# Fitting an antibody to a LuxR family regulator

The surface this antibody Fv covers consists mainly of two helical stretches and the loop between them, on a bacterial LuxR family transcriptional regulator. All structures here are modeled, and every outcome is a prediction drawn from the modeled interface rather than a measurement.

Target: MNAPRAYKGFTPVMGIYAVRHAPSGRTLLGCSPHVQGMLNRTRFQLQLGAHPNAALQRDWNACADDLQFEVLDELTPDPARPAEYDYTDDLRELLALWHDRLNLAPHQRY

Starting antibody: VH: QVQLQQSGPRLVRPSQTLSLTCAISGDSITSSRSLWSWIRQSPSRGLEWLGRTSYRDEWQNYYAVSVKSRITVNPDTSRNQFTLQLNSVTPEDTALYYCARLFVTEFTFLAMDYWGQGTLVTVSS VL: QSALTQPASVSGSPGQSITISCTGTSSDVEYLDFVSWYQQHPDKAPKVLLYDVSKRASGVSSRFSGSKSGNTASLTISGLQAEDQADYHCSSPAPGRQWVFGGGTKLTVL

Numbering is sequential along each chain. The target's loop runs from G49 to P52, flanked by R41, F44 and L48 on one side and A54, R58 and N61 on the other. The starting antibody is the current lead until a mutant outranks it.

## 1. Heavy-chain 56, light-chain 97

Heavy-chain R56 hydrogen-bonds to the target's H51 backbone, and light-chain R97 to its N61 and L46 and Q47 backbones. What follows from R56->L and R97->N?

Predicted affinity decreases. L56 rests against target A54, Q57 and R58, while N97 only grazes the surface. Losing both arginines' hydrogen bonds is the likely cost.

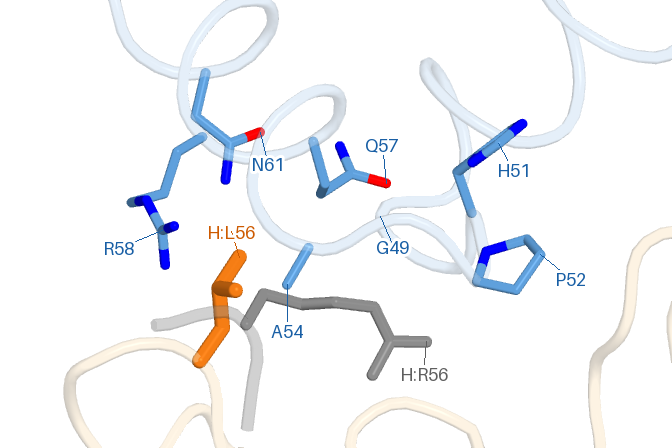
Heavy-chain R56->L near target H51, A54 and Q57, with the old side chain gray, the new orange and target residues blue. Each close-up shows one of several predicted models, with close polar atoms joined by dashes; only those that persist from model to model count as bonds in the text.

## 2. Heavy-chain 52, light-chain 31

Heavy-chain R52 hydrogen-bonds to the target's L48 backbone, and light-chain Y31 lies against target F44. How do R52->M and Y31->I fare?

Predicted affinity is about level, so the current lead stays. Neither new residue holds a contact, but others may compensate: heavy-chain Y62 bonds to the target's G49 backbone, and light-chain P93 meets F44.

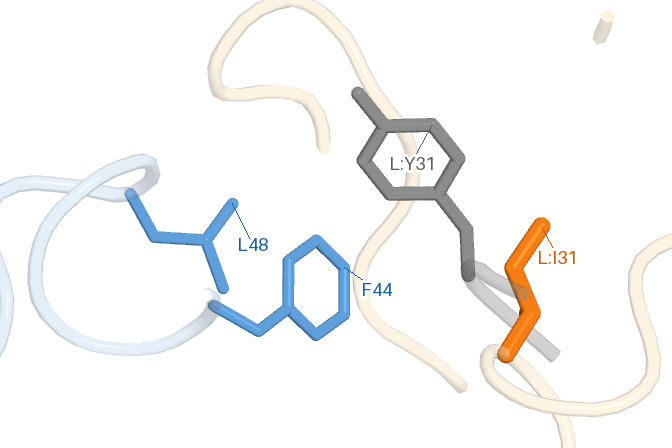
Light-chain Y31->I beside target F44 and L48.

## 3. Heavy-chain 33 and 35

What happens with heavy-chain R33->G and L35->F, where the arginine grazes target P52 and the leucine rests on target A50?

Predicted affinity decreases sharply. F35 still meets A50, but G33 has no stable contact, and heavy-chain S32 loses its bond to the P52 backbone. Added flexibility and bulk may unsettle this antibody loop.

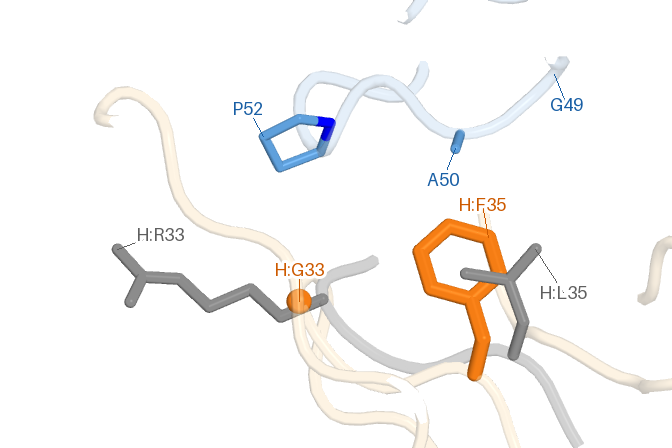
Heavy-chain L35->F and R33->G near target A50 and P52.

## 4. Heavy-chain 57, 60 and 108, light-chain 32

In the heavy chain, D57 forms a salt bridge with target R58, Q60 grazes target N61, and T108 skims target R41 and Q45. Light-chain L32 has no stable contact. What comes of D57->G, Q60->E, T108->I and L32->F?

Predicted affinity increases, and this mutant becomes the current lead. G57 gives up the salt bridge, and I108 and F32 add no contacts. However, E60 hydrogen-bonds to N61, and heavy-chain R56 bonds through its backbone to R58. These bonds may explain the gain, though no substitution is tested alone.

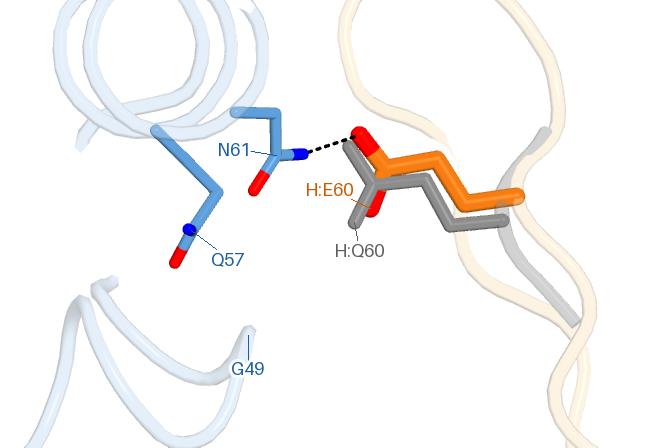
Heavy-chain Q60->E with target G49, Q57 and N61.

## 5. Heavy-chain 108 and 111

Heavy-chain I108 skims target R41 and Q45, while heavy-chain A111 holds no contact. Do I108->D and A111->G make a difference?

They increase predicted affinity, and both join the current lead. D108 only grazes R41, and G111 stays out of contact. Elsewhere, heavy-chain R52, E106 and F107 gain contacts with target G49, P52 and M38 respectively, while some other packing is lost. Aspartate may suit the positive R41, and glycine may let the antibody loop resettle.

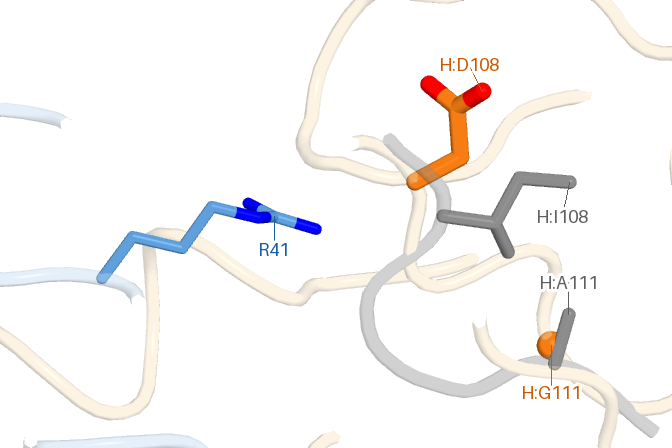
Heavy-chain I108->D and A111->G with target R41.

## 6. Heavy-chain 33, light-chain 97

Heavy-chain R33 now rests on target P52, and light-chain R97 bonds to target L46, Q47 and N61. What do R33->F and R97->K bring?

The pair decreases predicted affinity. F33 keeps the P52 contact, but K97 merely lies against target L48. Lysine preserves the charge, yet probably cannot replace arginine's forked set of hydrogen-bond donors.

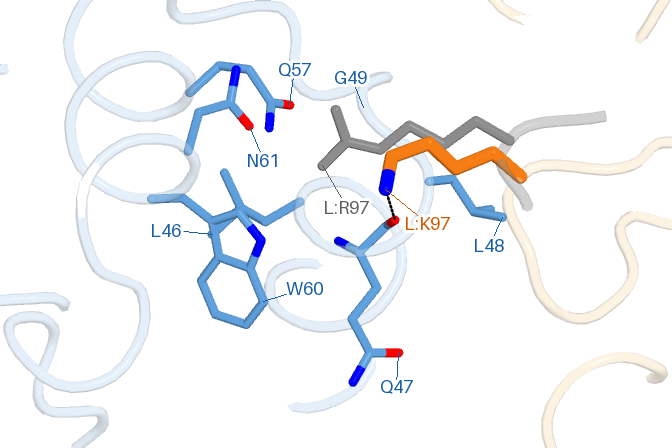
Light-chain R97->K near target L46, Q47, L48 and N61.

## 7. Heavy-chain 33 and 60

With heavy-chain R33 on target P52 and heavy-chain E60 bonded to target N61, how do R33->S and E60->Q perform?

Predicted affinity decreases. Both new residues only brush those partners. Serine may be too short to cover the proline, and neutral glutamine may accept a hydrogen bond less readily than glutamate.

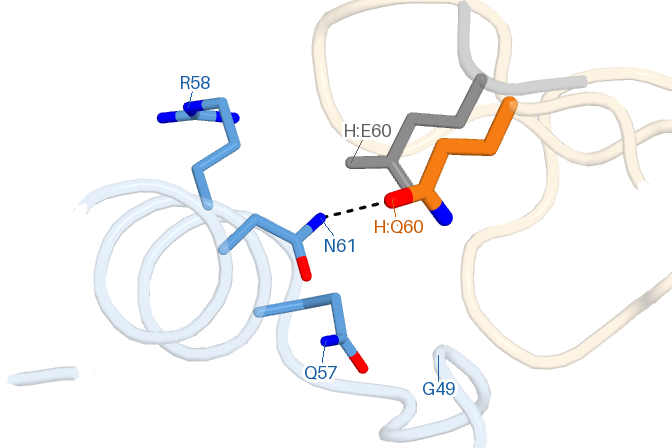
Heavy-chain E60->Q beside target Q57, R58 and N61.

## 8. Heavy-chain 60 and 109

Heavy-chain E60 bonds to target N61, and heavy-chain F109 covers target L48 and A50. Where do E60->H and F109->T take the design?

A large decrease in predicted affinity follows. H60 scarcely reaches N61, and T109 hydrogen-bonds to target R41. That bond apparently cannot repay the lost aromatic packing and N61 bond.

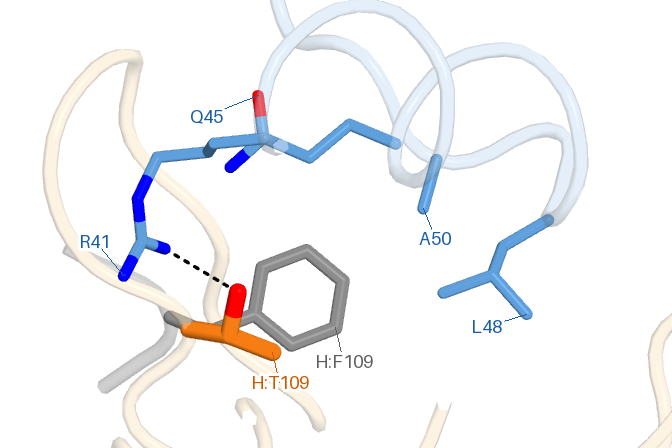
Heavy-chain F109->T with target R41, L48 and A50.

## 9. Heavy-chain 60 and 109 again

What if the same residues, touching target N61, L48 and A50, instead undergo heavy-chain E60->T and F109->H?

Again predicted affinity decreases steeply. T60 has no lasting contact, and H109 lies against target Q45. Histidine keeps a ring, but may be too polar for the patch at L48 and A50.

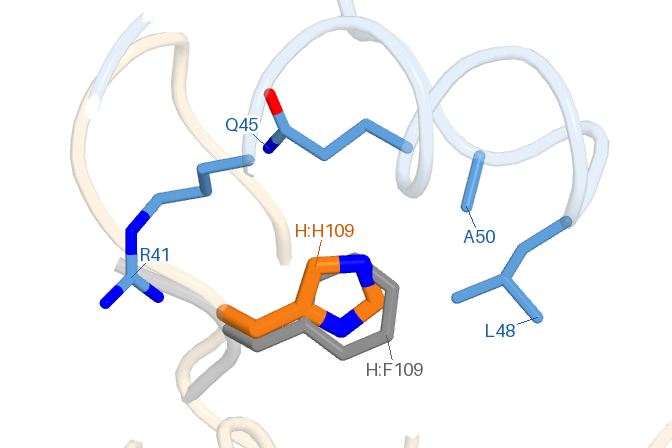
Heavy-chain F109->H with target Q45, L48 and A50.

## 10. Heavy-chain 60 and 109, light-chain 31 and 97

Heavy-chain E60 bonds to target N61, while heavy-chain F109 and light-chain Y31 and R97 all touch target L48. What results from E60->G, F109->Y, Y31->L and R97->Y?

Predicted affinity decreases greatly. The antibody cannot be placed reliably, so its contacts offer no explanation.

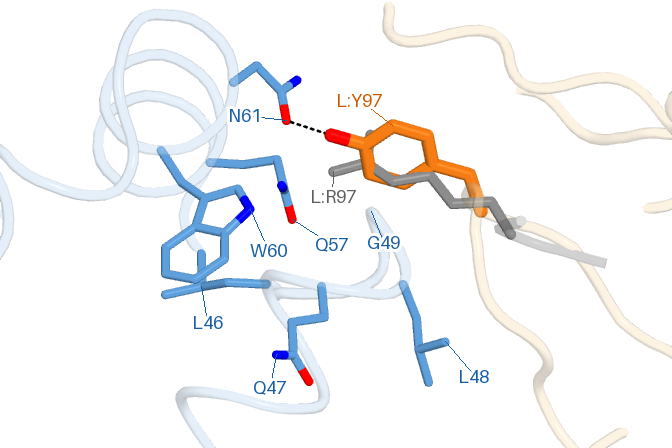
Light-chain R97->Y with target L46, Q47, L48 and N61.

## 11. Heavy-chain 56, light-chain 52

Heavy-chain R56 bonds to the target's G49 and H51 backbones, and light-chain D52 forms a salt bridge with target R41. What about R56->E and D52->T?

The decrease in predicted affinity is large, and the modeled placement is uncertain. Plausibly, glutamate cannot donate hydrogen bonds to backbone carbonyls, and threonine cannot balance R41's charge.

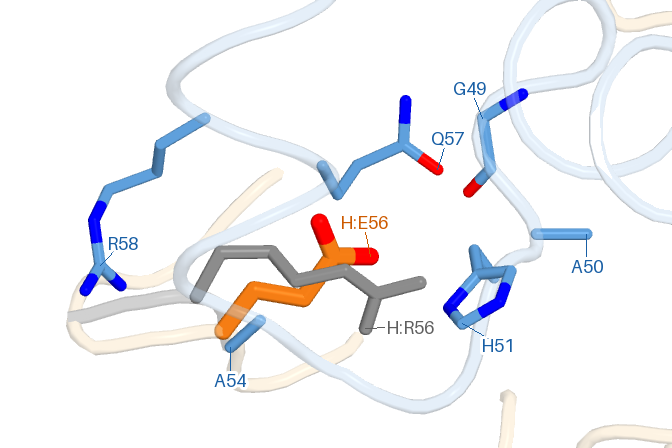
Heavy-chain R56->E with target G49, H51 and R58.

## 12. Heavy-chain 60, 104, 108 and 109

In the heavy chain, E60 bonds to target N61, V104 touches target A50 and P52, D108 grazes target R41, and F109 covers target L48 and A50. How do E60->S, V104->T, D108->I and F109->I combine?

They decrease predicted affinity sharply. S60 loses contact, T104 bonds to the A50 backbone, I108 remains peripheral, and I109 meets target Q45. The losses at 60 and 109 echo mutants 8 and 9, suggesting a shared cause.

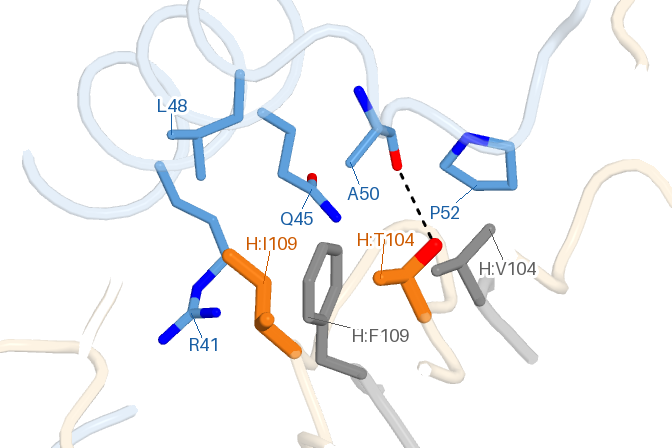
Heavy-chain V104->T and F109->I near target Q45, L48, A50 and P52.

## 13. Heavy-chain 33 and 105

Heavy-chain R33 rests on target P52, and heavy-chain T105 bonds through its backbone to target Q45. What do R33->S and T105->I change?

Predicted affinity decreases, although I105 keeps that bond and heavy-chain D108 gains a salt bridge with target R41. S33 only brushes P52, and heavy-chain E106 stops packing there, so thinner coverage of the proline may be responsible.

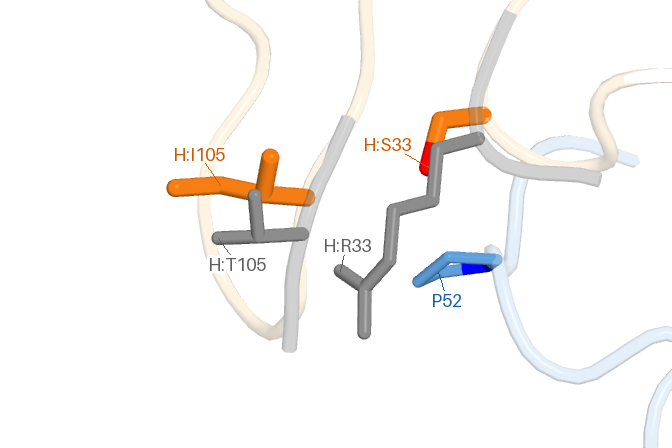
Heavy-chain T105->I and R33->S with target P52.

## 14. Light-chain 31 and 99

Light-chain Y31 lies against target F44 and L48, whereas light-chain W99 has no stable contact. How do Y31->R and W99->I turn out?

Predicted affinity hardly moves, and the current lead remains. Neither new residue engages the target, while light-chain F34 gains contact with target Q45. As in mutant 2, the tyrosine appears dispensable.

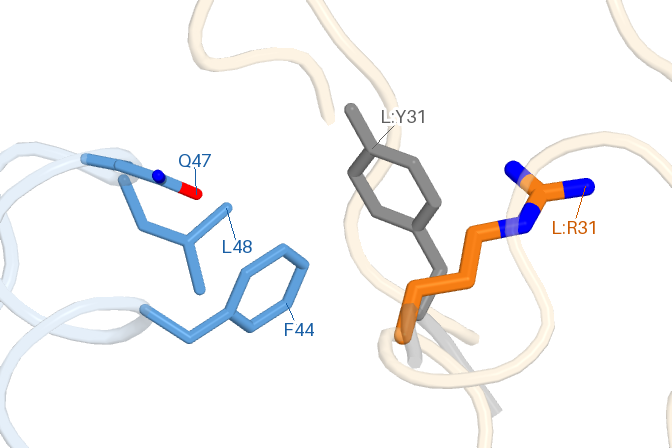
Light-chain Y31->R near target F44, Q47 and L48.

## 15. Heavy-chain 35 and 107

Heavy-chain L35 touches target A50, and heavy-chain F107 touches target M38 while its backbone bonds to target R41. What is the effect of L35->I and F107->Y?

There is little change in predicted affinity, and neither is kept. These similar side chains preserve those contacts, which probably explains the tolerance. Heavy-chain R52 and R56 lose their bonds to target G49 without evident cost.

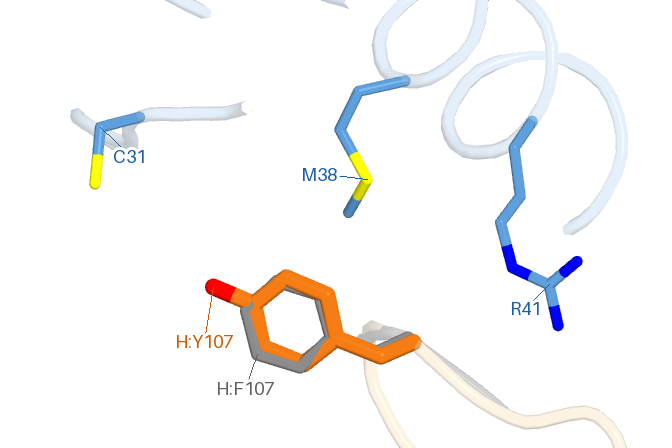
Heavy-chain F107->Y beside target C31, M38 and R41.

## 16. Heavy-chain 33, 52 and 56, light-chain 97

Heavy-chain R33 rests on target P52, while heavy-chain R52 and R56 and light-chain R97 bond to the target backbone between L46 and H51. What follows R33->F, R52->N, R56->Q and R97->F?

Predicted affinity decreases steeply, with no dependable placement to inspect. Removing so many long hydrogen-bond donors is a possible cause.

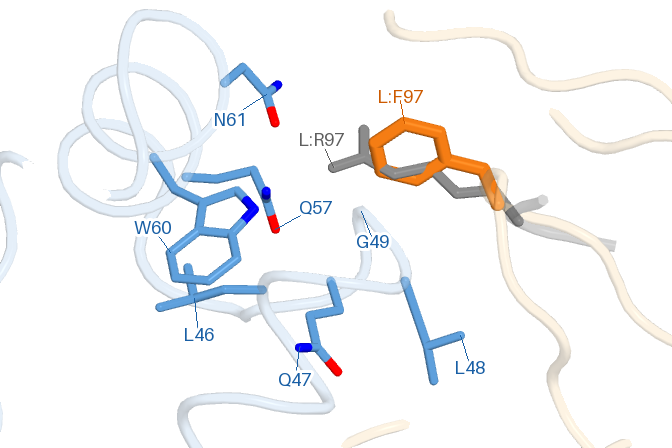
Light-chain R97->F with target L46, Q47, L48 and N61.

## 17. Heavy-chain 52, light-chain 97

Heavy-chain R52 bonds to the target's L48 and G49 backbones, and light-chain R97 to target L46, Q47 and N61. How do R52->N and R97->Q compare?

This mutant decreases predicted affinity. N52 loses contact, and Q97 retains only the Q47 backbone bond and L48 packing. Since mutant 2 tolerates losing R52, position 97 is the likelier cause, though it is not isolated.

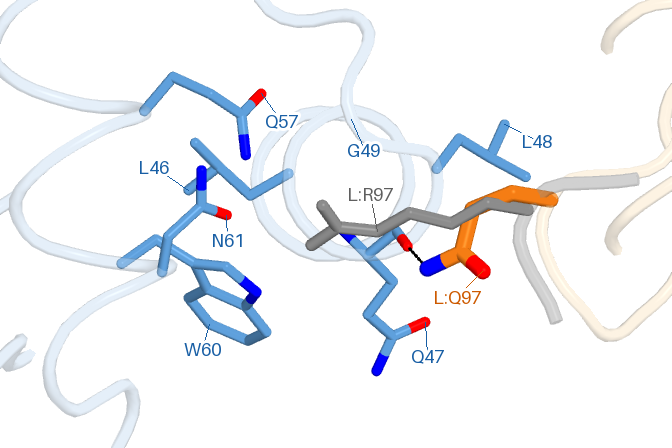
Light-chain R97->Q near target L46, Q47, L48 and N61.

## What this target wants

The best design is mutant 5, with a large increase in predicted affinity over the start and a confidently modeled interface. It carries heavy-chain D57->G, Q60->E, T108->D and A111->G, plus light-chain L32->F.

Final antibody: VH: QVQLQQSGPRLVRPSQTLSLTCAISGDSITSSRSLWSWIRQSPSRGLEWLGRTSYRGEWENYYAVSVKSRITVNPDTSRNQFTLQLNSVTPEDTALYYCARLFVTEFDFLGMDYWGQGTLVTVSS VL: QSALTQPASVSGSPGQSITISCTGTSSDVEYFDFVSWYQQHPDKAPKVLLYDVSKRASGVSSRFSGSKSGNTASLTISGLQAEDQADYHCSSPAPGRQWVFGGGTKLTVL

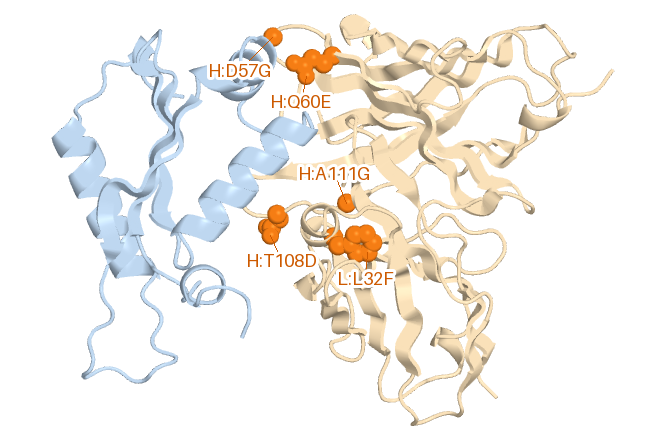
The final complex, with the target pale blue, the antibody pale orange and side chains that differ from the start as orange spheres.

The predictions favor long hydrogen-bond donors along the target backbone from L46 to H51, especially arginines at heavy-chain 56 and light-chain 97. They also favor heavy-chain glutamate at 60 facing target N61, phenylalanine at 109 over target L48 and A50, and arginine at 33 against target P52. Aspartates near target R41, at light-chain 52 and heavy-chain 108, appear suitable, as do heavy-chain glycines at 57 and 111.

Because substitutions always come in groups, these assignments are inferences. Light-chain 31 and 99 appear tolerant, and heavy-chain 35 and 107 accept similar side chains. The predictions argue against replacing light-chain R97, even with lysine, against replacing heavy-chain R33 or R56, and especially against giving up heavy-chain E60 and F109 together.